The starting design was a 70-residue minibinder that laid its first two helices against a GRAM domain-containing protein from Bacillota.

Target sequence: MKSFVCSLCHNGILGGGLYLDSQSLTYKANKLTVDKKYRNLVLPMQEIKEISWKWVVFPIATVNMKNGELYKFVIFNKSRFAKWFQEYSR

Starting binder sequence: NEEEKREHFEDMMSAAKRAVRRHRRTSGSPEKLRALKRAIYQAFLDNEDLIGPSQAVIAKEFLKKVARLN

Here is the predicted structure of the unmutated complex.
């Protein structure tokens, strides 16, 4: 399992941890004031269709789910995240 | 754990330094400079629990430099 500091882009910028293994990509919010659905967001690897990137101040990943849902994360180390995402997607 | 917190700190610090260098290379607007400062400050504030105390001291000094950017 690999961990990354991140922020979820959902009604503002919500700091948290992003955890990656072969089964899932999991976001855990730093604060309990975050809406319950987004405090612990589990995205199964096999349900992720693709990840696209853009840059503003920091890299922003858009995780596109097979069911059409989109989740946006600020990921501070894009290259380290992309490396392990590829490794765990095999 | 402490190694994980160190890695989180390095990720954020490297990203913030890259963002500052990018701003310096462009003729950015005052609005873009404010957005840069806000984004960097907010990143460290929102994630203070994911870095260690010694890293927090270093981050504080870096944020002082960011506040002085023109």
């Amino acid at each position: 399992m690999k961990s990354f500091v991140c922020s979820l882009c959902h009604n503002g910028i919500l700091g948290g941890g992003l955890y990656l293994d072969s089964q899932s990509l999991t976001y855990k919010a730093n604060k309990l004031t975050v809406d319950k659905k987004y405090r612990n967001l589990v995205l199964p690897m096999q349900e992720i269709k693709e990840i696209s990137w853009k840059w503003v101040v920091f890299p922003i990943a858009t995780v596109n789910m097979k069911n059409g849902e989109l989740y946006k994360f600020v990921i501070f180390n894009k290259s380290r995240f992309a490396k392990w995402f590829q490794e765990y997607s095999r | 754990n402490e190694e994980e917190k160190r890695e989180h700190f390095e990720d954020m610090m490297s990203a913030a330094k890259r963002a500052v260098r990018r701003h310096r290379r462009t003729s950015g607007s005052p609005e873009k400079l404010r957005a840069l400062k806000r984004a960097i400050y907010q990143a460290f504030l929102d994630n203070e629990d994911l870095i260690g105390p010694s890293q927090a001291v270093i981050a504080k000094e870096f944020l002082k430099k960011v506040a002085r950017l023109n």

On binder helix 1, E4 and H8 hydrogen-bonded to target S3, E7 and D11 formed salt bridges with target R80, and D11 also bonded to target N77. Binder M12, A15 and R22 lay against a hydrophobic stretch made up of target V5, F76, F58 and W55. From helix 2, A39 met target V57, A43 met target F58 and F76, and L50 met target V5. Binder D46 and N47 both bonded to target N30, with N47 also reaching the backbone of target G16.

All structures and binding changes here were computed from modelled interfaces, and none was measured. Each step mutated the binder and was compared with the incumbent, the best design up to that point.

In step 1, incorporating E7M and A43Y was predicted to reduce affinity sharply. M7 still touched target R80 but had no charge to pair with it. Y43 kept the alanine's contacts with target F58 and F76 and spread onto target S7, I13 and V74. The broader contact did not rescue the design, perhaps because the ring crowded a close fit or the salt bridge was missed. The starting design stayed.

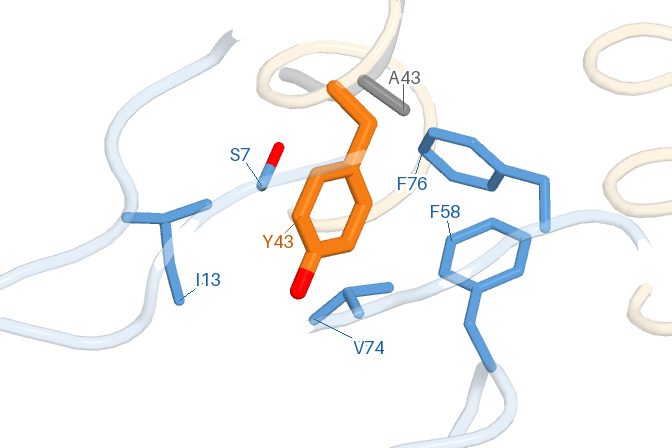
A43Y beside target S7, I13, F58, V74 and F76, with the old side chain gray, the new one orange and target residues blue. Only one of the repeated predictions is pictured each time, with dashes for its possible hydrogen bonds; the description keeps to bonds found in a majority of the models.

In step 2, the complex bearing D46A and L50S was predicted to be tighter than the incumbent's. S50 traded the leucine's contact with target V5 for a hydrogen bond to target N30. A46 gave up a backbone bond to N30 and only grazed its surroundings. Binder A16 and I40 gained contact with target F58 and binder N47 bonded to target S7, while contact with target S3 thinned. The smaller side chains may have let helix 2 settle more comfortably. Both mutations were carried forward.

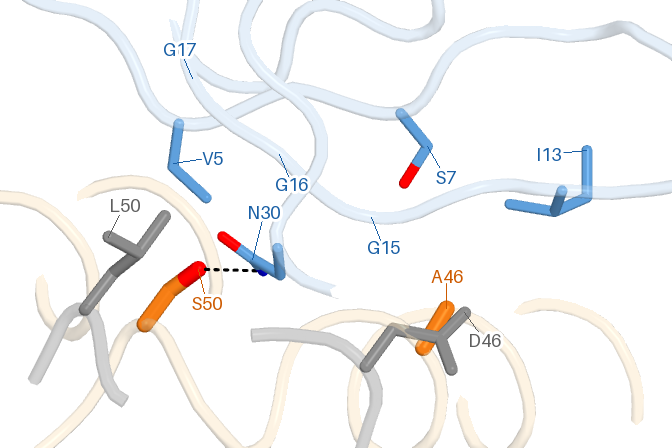
L50S and D46A near target V5, S7, I13, G15 and N30.

In step 3, under A15L and N47Q, predicted binding was far worse. The model could no longer place the binder reliably, so no new contacts could be read. Binder A15 had faced target F58 and F76, and binder N47 had touched target V5 while bonding to target S7 and the G16 backbone. Both replacements were longer, and either might have overfilled its site. The incumbent was kept.

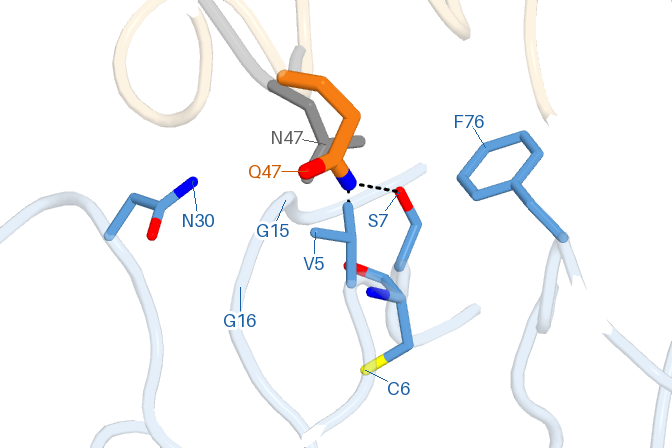
N47Q among target V5, S7, G16 and N30.

In step 4, with R22D, L36N and A46L, binding was expected to fall steeply. The short D22 scarcely reached target W55, whose ring had lain against the long arginine. Position 36 stayed at the margin of target V57. L46 gained contact with target I13 and a backbone bond to target N30, but binder A16 and I40 came away from target F58, and binder R18 lost its bond to the target F76 backbone. Those losses plausibly outweighed the gains, and the variant was dropped.

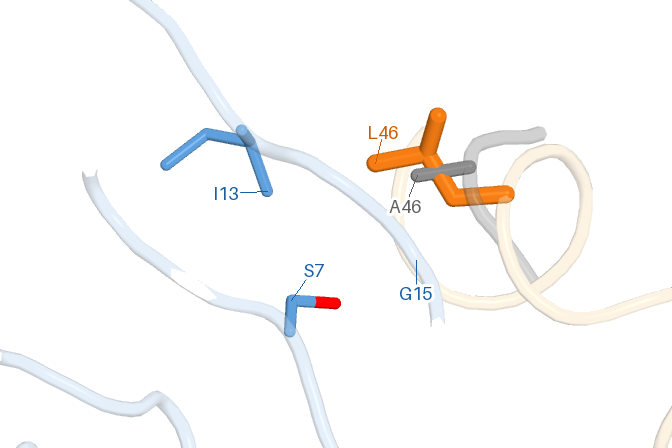
A46L next to target S7, I13 and G15.

In step 5, the E7D, A19F and R22Q variant was set against the incumbent, and its computed binding was much inferior. D7 kept the charge but, being shorter, lost the salt bridge to target R80. F19 extended the alanine's contact with target V57 across W55, F58 and P59, while Q22 let go of W55. Binder A16 and R18 again lost their contacts, so the ring may have displaced its neighbours. Nothing was carried forward.

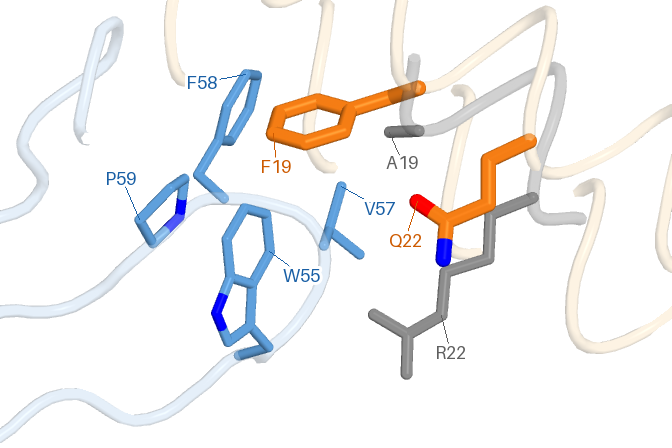
A19F and R22Q by target W55, V57, F58 and P59.

In step 6, the binder with E7R and A15L was a far weaker predicted hit, with no dependable bound arrangement. R7 replaced the acidic partner of target R80 with a like charge, and L15 again put bulk where a methyl group had met target F58 and F76. Repulsion and crowding were both plausible causes. The incumbent stood.

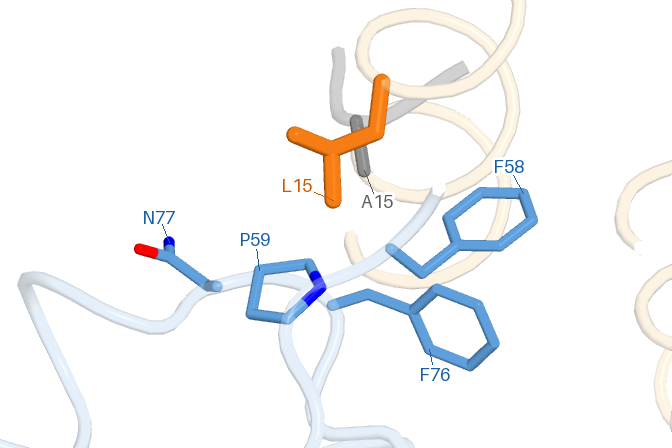
A15L facing target F58, P59, F76 and N77.

In step 7, incorporating E4P, E7D and A46P was predicted to cut affinity heavily. P4 lost the hydrogen bond to target S3, and D7 lost target R80. The salt bridges from binder D11 to R80 and from binder D49 to target K31 also broke. A backbone bond from P46 to target N30 and a salt bridge from binder E3 to target K2 did not compensate. Proline lacks the amide hydrogen a helix relies on and may have distorted helix 2. The variant was discarded.

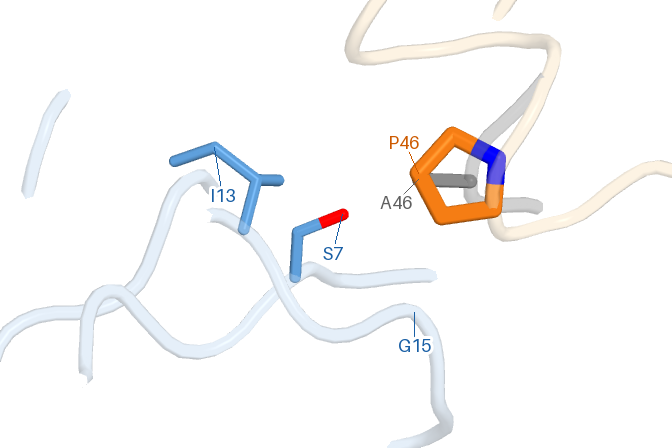
A46P alongside target S7, I13 and G15.

In step 8, the complex bearing D11Q and D49E was modelled as looser than the incumbent's. E49 preserved the aspartate's contact with target N30 and its salt bridge to target K31. Q11 still touched target N77 and bonded to the target V5 backbone, but gave up the N77 hydrogen bond and the R80 salt bridge. Position 11 was therefore the likelier cause, although it was not tested alone. Neither mutation was kept.

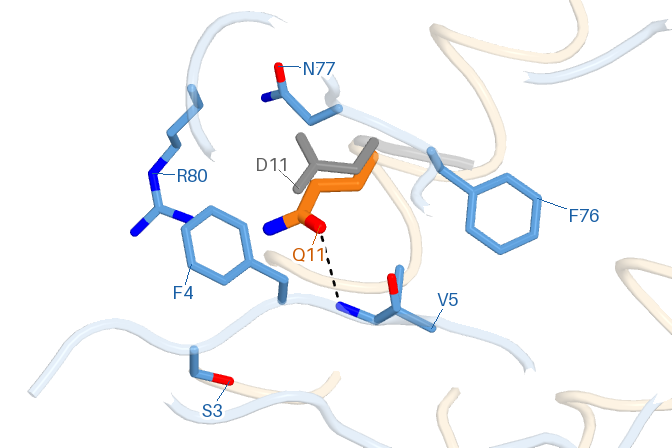
D11Q near target V5, F76, N77 and R80.

In step 9, under M12W, R22W and S50L, computed binding was much worse. The flexible methionine had spanned target V5 and F76, whereas W12 met only F76. W22 maintained contact with target W55. Restoring L50 exchanged the bond to target N30 for contact with target V5 and G16, and binder A16 and I40 left target F58. This partial reversal of step 2 fitted the idea that a small polar residue suited position 50. The incumbent remained.

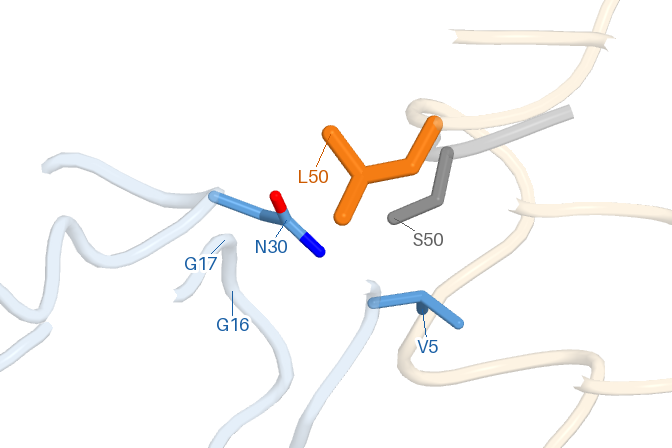
S50L beside target V5, G16, G17 and N30.

In step 10, once D11N, M12L and S50V were introduced, binding was expected to decrease greatly. The binder shifted on the target. Neutral N11 left target N77 and R80 for F76, L12 touched target F58 and F76 but no longer V5, and V50, lacking a hydroxyl, made no lasting contact. Binder E7 also lost R80. Removing polar anchors on both helices may have allowed the slide, and the variant was set aside.

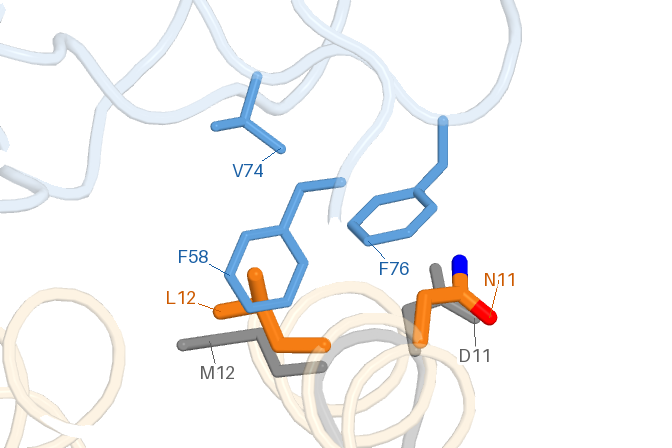
D11N and M12L near target F58, V74 and F76, with the old binder laid onto the new pose.

In step 11, the E4A, A16P and N47S variant was predicted to bind far less well than the incumbent. Its position on the target was too uncertain to interpret. A4 removed the side chain that had bonded to target S3, P16 put a helix breaker where binder helix 1 met target F58, and S47 was probably too short to reproduce the asparagine's bonds to target S7 and G16. None was retained.

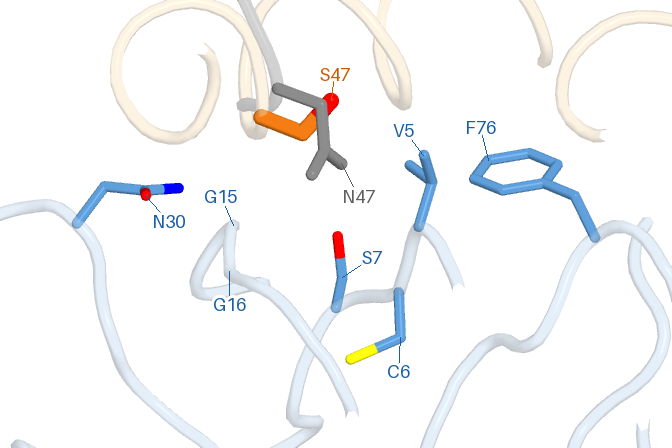
N47S among target V5, S7, G16 and N30.

In step 12, the binder with H8Y, I40Y and N47I was a much weaker predicted hit. Y8 added target F76 to its contact with V5, but Y40 only brushed target F58, and nonpolar I47 lost the bonds to target S7 and G16. The binder moved, and both salt bridges to target R80 disappeared. New bulk and the missing amide could each have unseated it. The incumbent was unchanged.

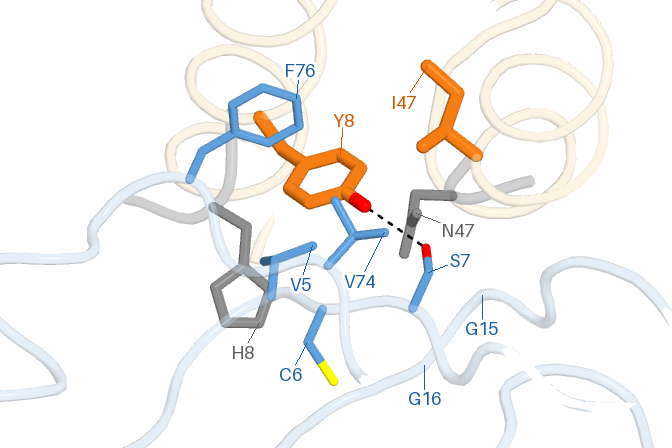
N47I and H8Y near target V5, S7, G16 and F76.

In step 13, incorporating R18W and D49I was predicted to lower affinity substantially. W18 lost the arginine's bond to the target F76 backbone and found no stable replacement. I49 stayed against target N30 but could not pair with target K31, and binder A16 slipped off target F58. Hydrophobic groups apparently offered little at these polar contacts, and both were rejected.

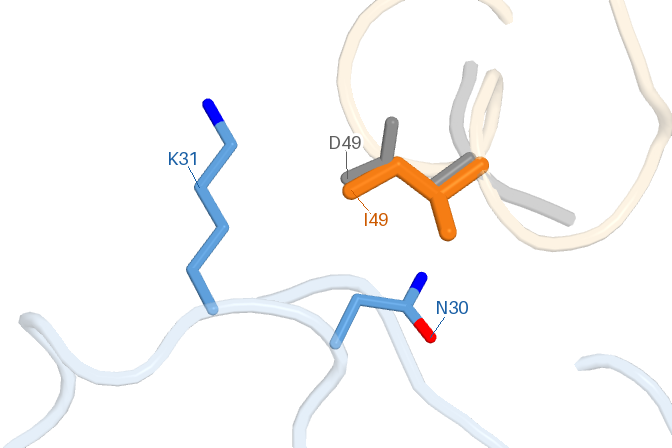
D49I next to target N30 and K31.

In step 14, the complex bearing A15R and I40L was modelled as far looser, and no trustworthy docking emerged. Both original residues had touched target F58, with A15 also meeting target F76. The long, charged arginine seemed a worse fit for that aromatic surface than the conservative leucine at 40, though the two effects were not separated. The incumbent held.

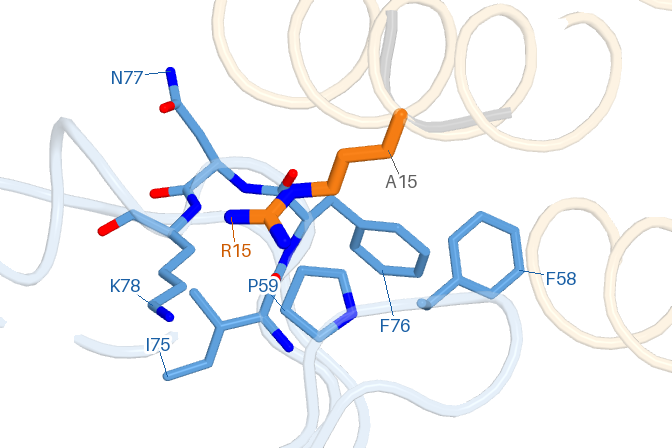
A15R by target F58, P59, F76 and N77, with the variant laid onto the earlier design's pose.

In step 15, under M12W and A15I, predicted binding was again far worse, and the binder's placement was unresolved. Both mutations enlarged side chains that had faced target F76. W12 had still allowed a bound arrangement in step 9, whereas every variant enlarging A15 had lacked a reliable one, which pointed to limited room at 15. The variant was dropped.

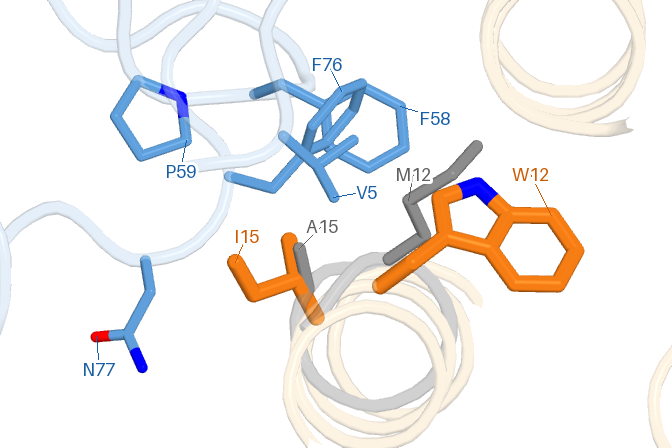
A15I and M12W against target V5, F58 and F76.

In step 16, with H8N, A16S and V57G, binding was expected to increase relative to the incumbent. N8 kept the histidine's contact with target V5, and S16 touched target F58 more lightly than the alanine had. Binder position 57, on helix 3, made no consistent target contact before or after. The contacts did not explain the gain. All three mutations were carried forward.

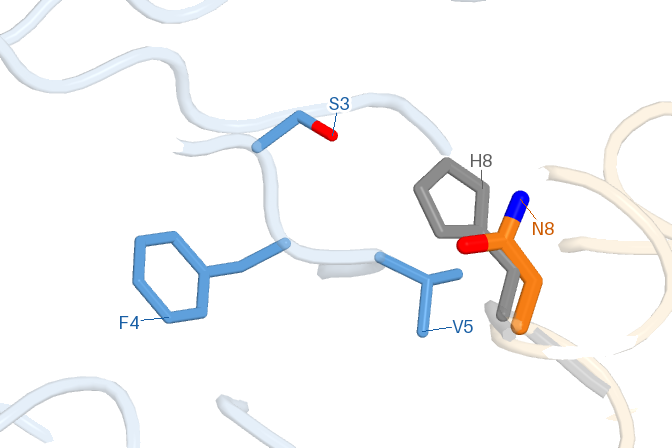
H8N beside target S3, F4 and V5.

The best design overall came from step 16 and carried H8N, A16S, D46A, L50S and V57G. It had a confidently modelled interface and was predicted to bind far better than the start.

Final binder sequence: NEEEKRENFEDMMSASKRAVRRHRRTSGSPEKLRALKRAIYQAFLANEDSIGPSQAGIAKEFLKKVARLN

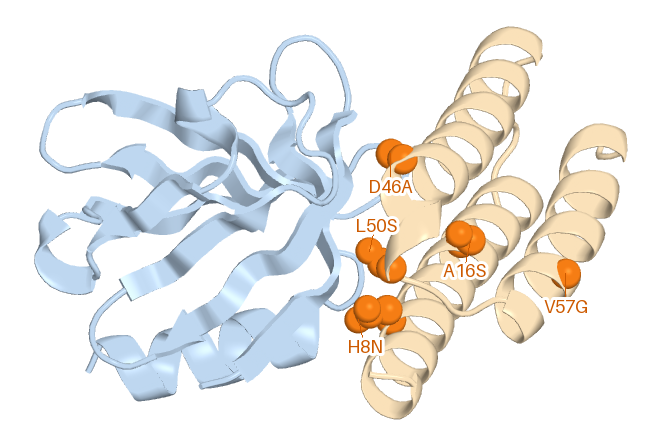
The whole final complex, with the target pale blue, the binder pale orange and the side chains that differ from the start shown as orange spheres.

The predictions favored a close fit over target F58 and F76, with alanine at binder positions 15 and 43, isoleucine at 40 and a flexible methionine at 12 reaching from F76 to target V5. Binder A19 and A39 flanked target V57, and the long R22 lay along target W55.

Around that core, they favored polar side chains of matching reach: binder D11 for target N77 and R80, N47 for target S7 and the G16 backbone, S50 for target N30, an acid at 49 for target K31, and E4 for target S3. Small A46 sufficed beside target I13. Every variant replacing binder E7 or R18 fared poorly, although neither residue was among the final design's main contacts.

The changes to avoid, by these predictions, were added bulk against the aromatic patch, especially at binder position 15, prolines in the contacting helices, and loss of the polar anchors. Because mutations always came in groups, these preferences remained inferences, best supported where they recurred across steps.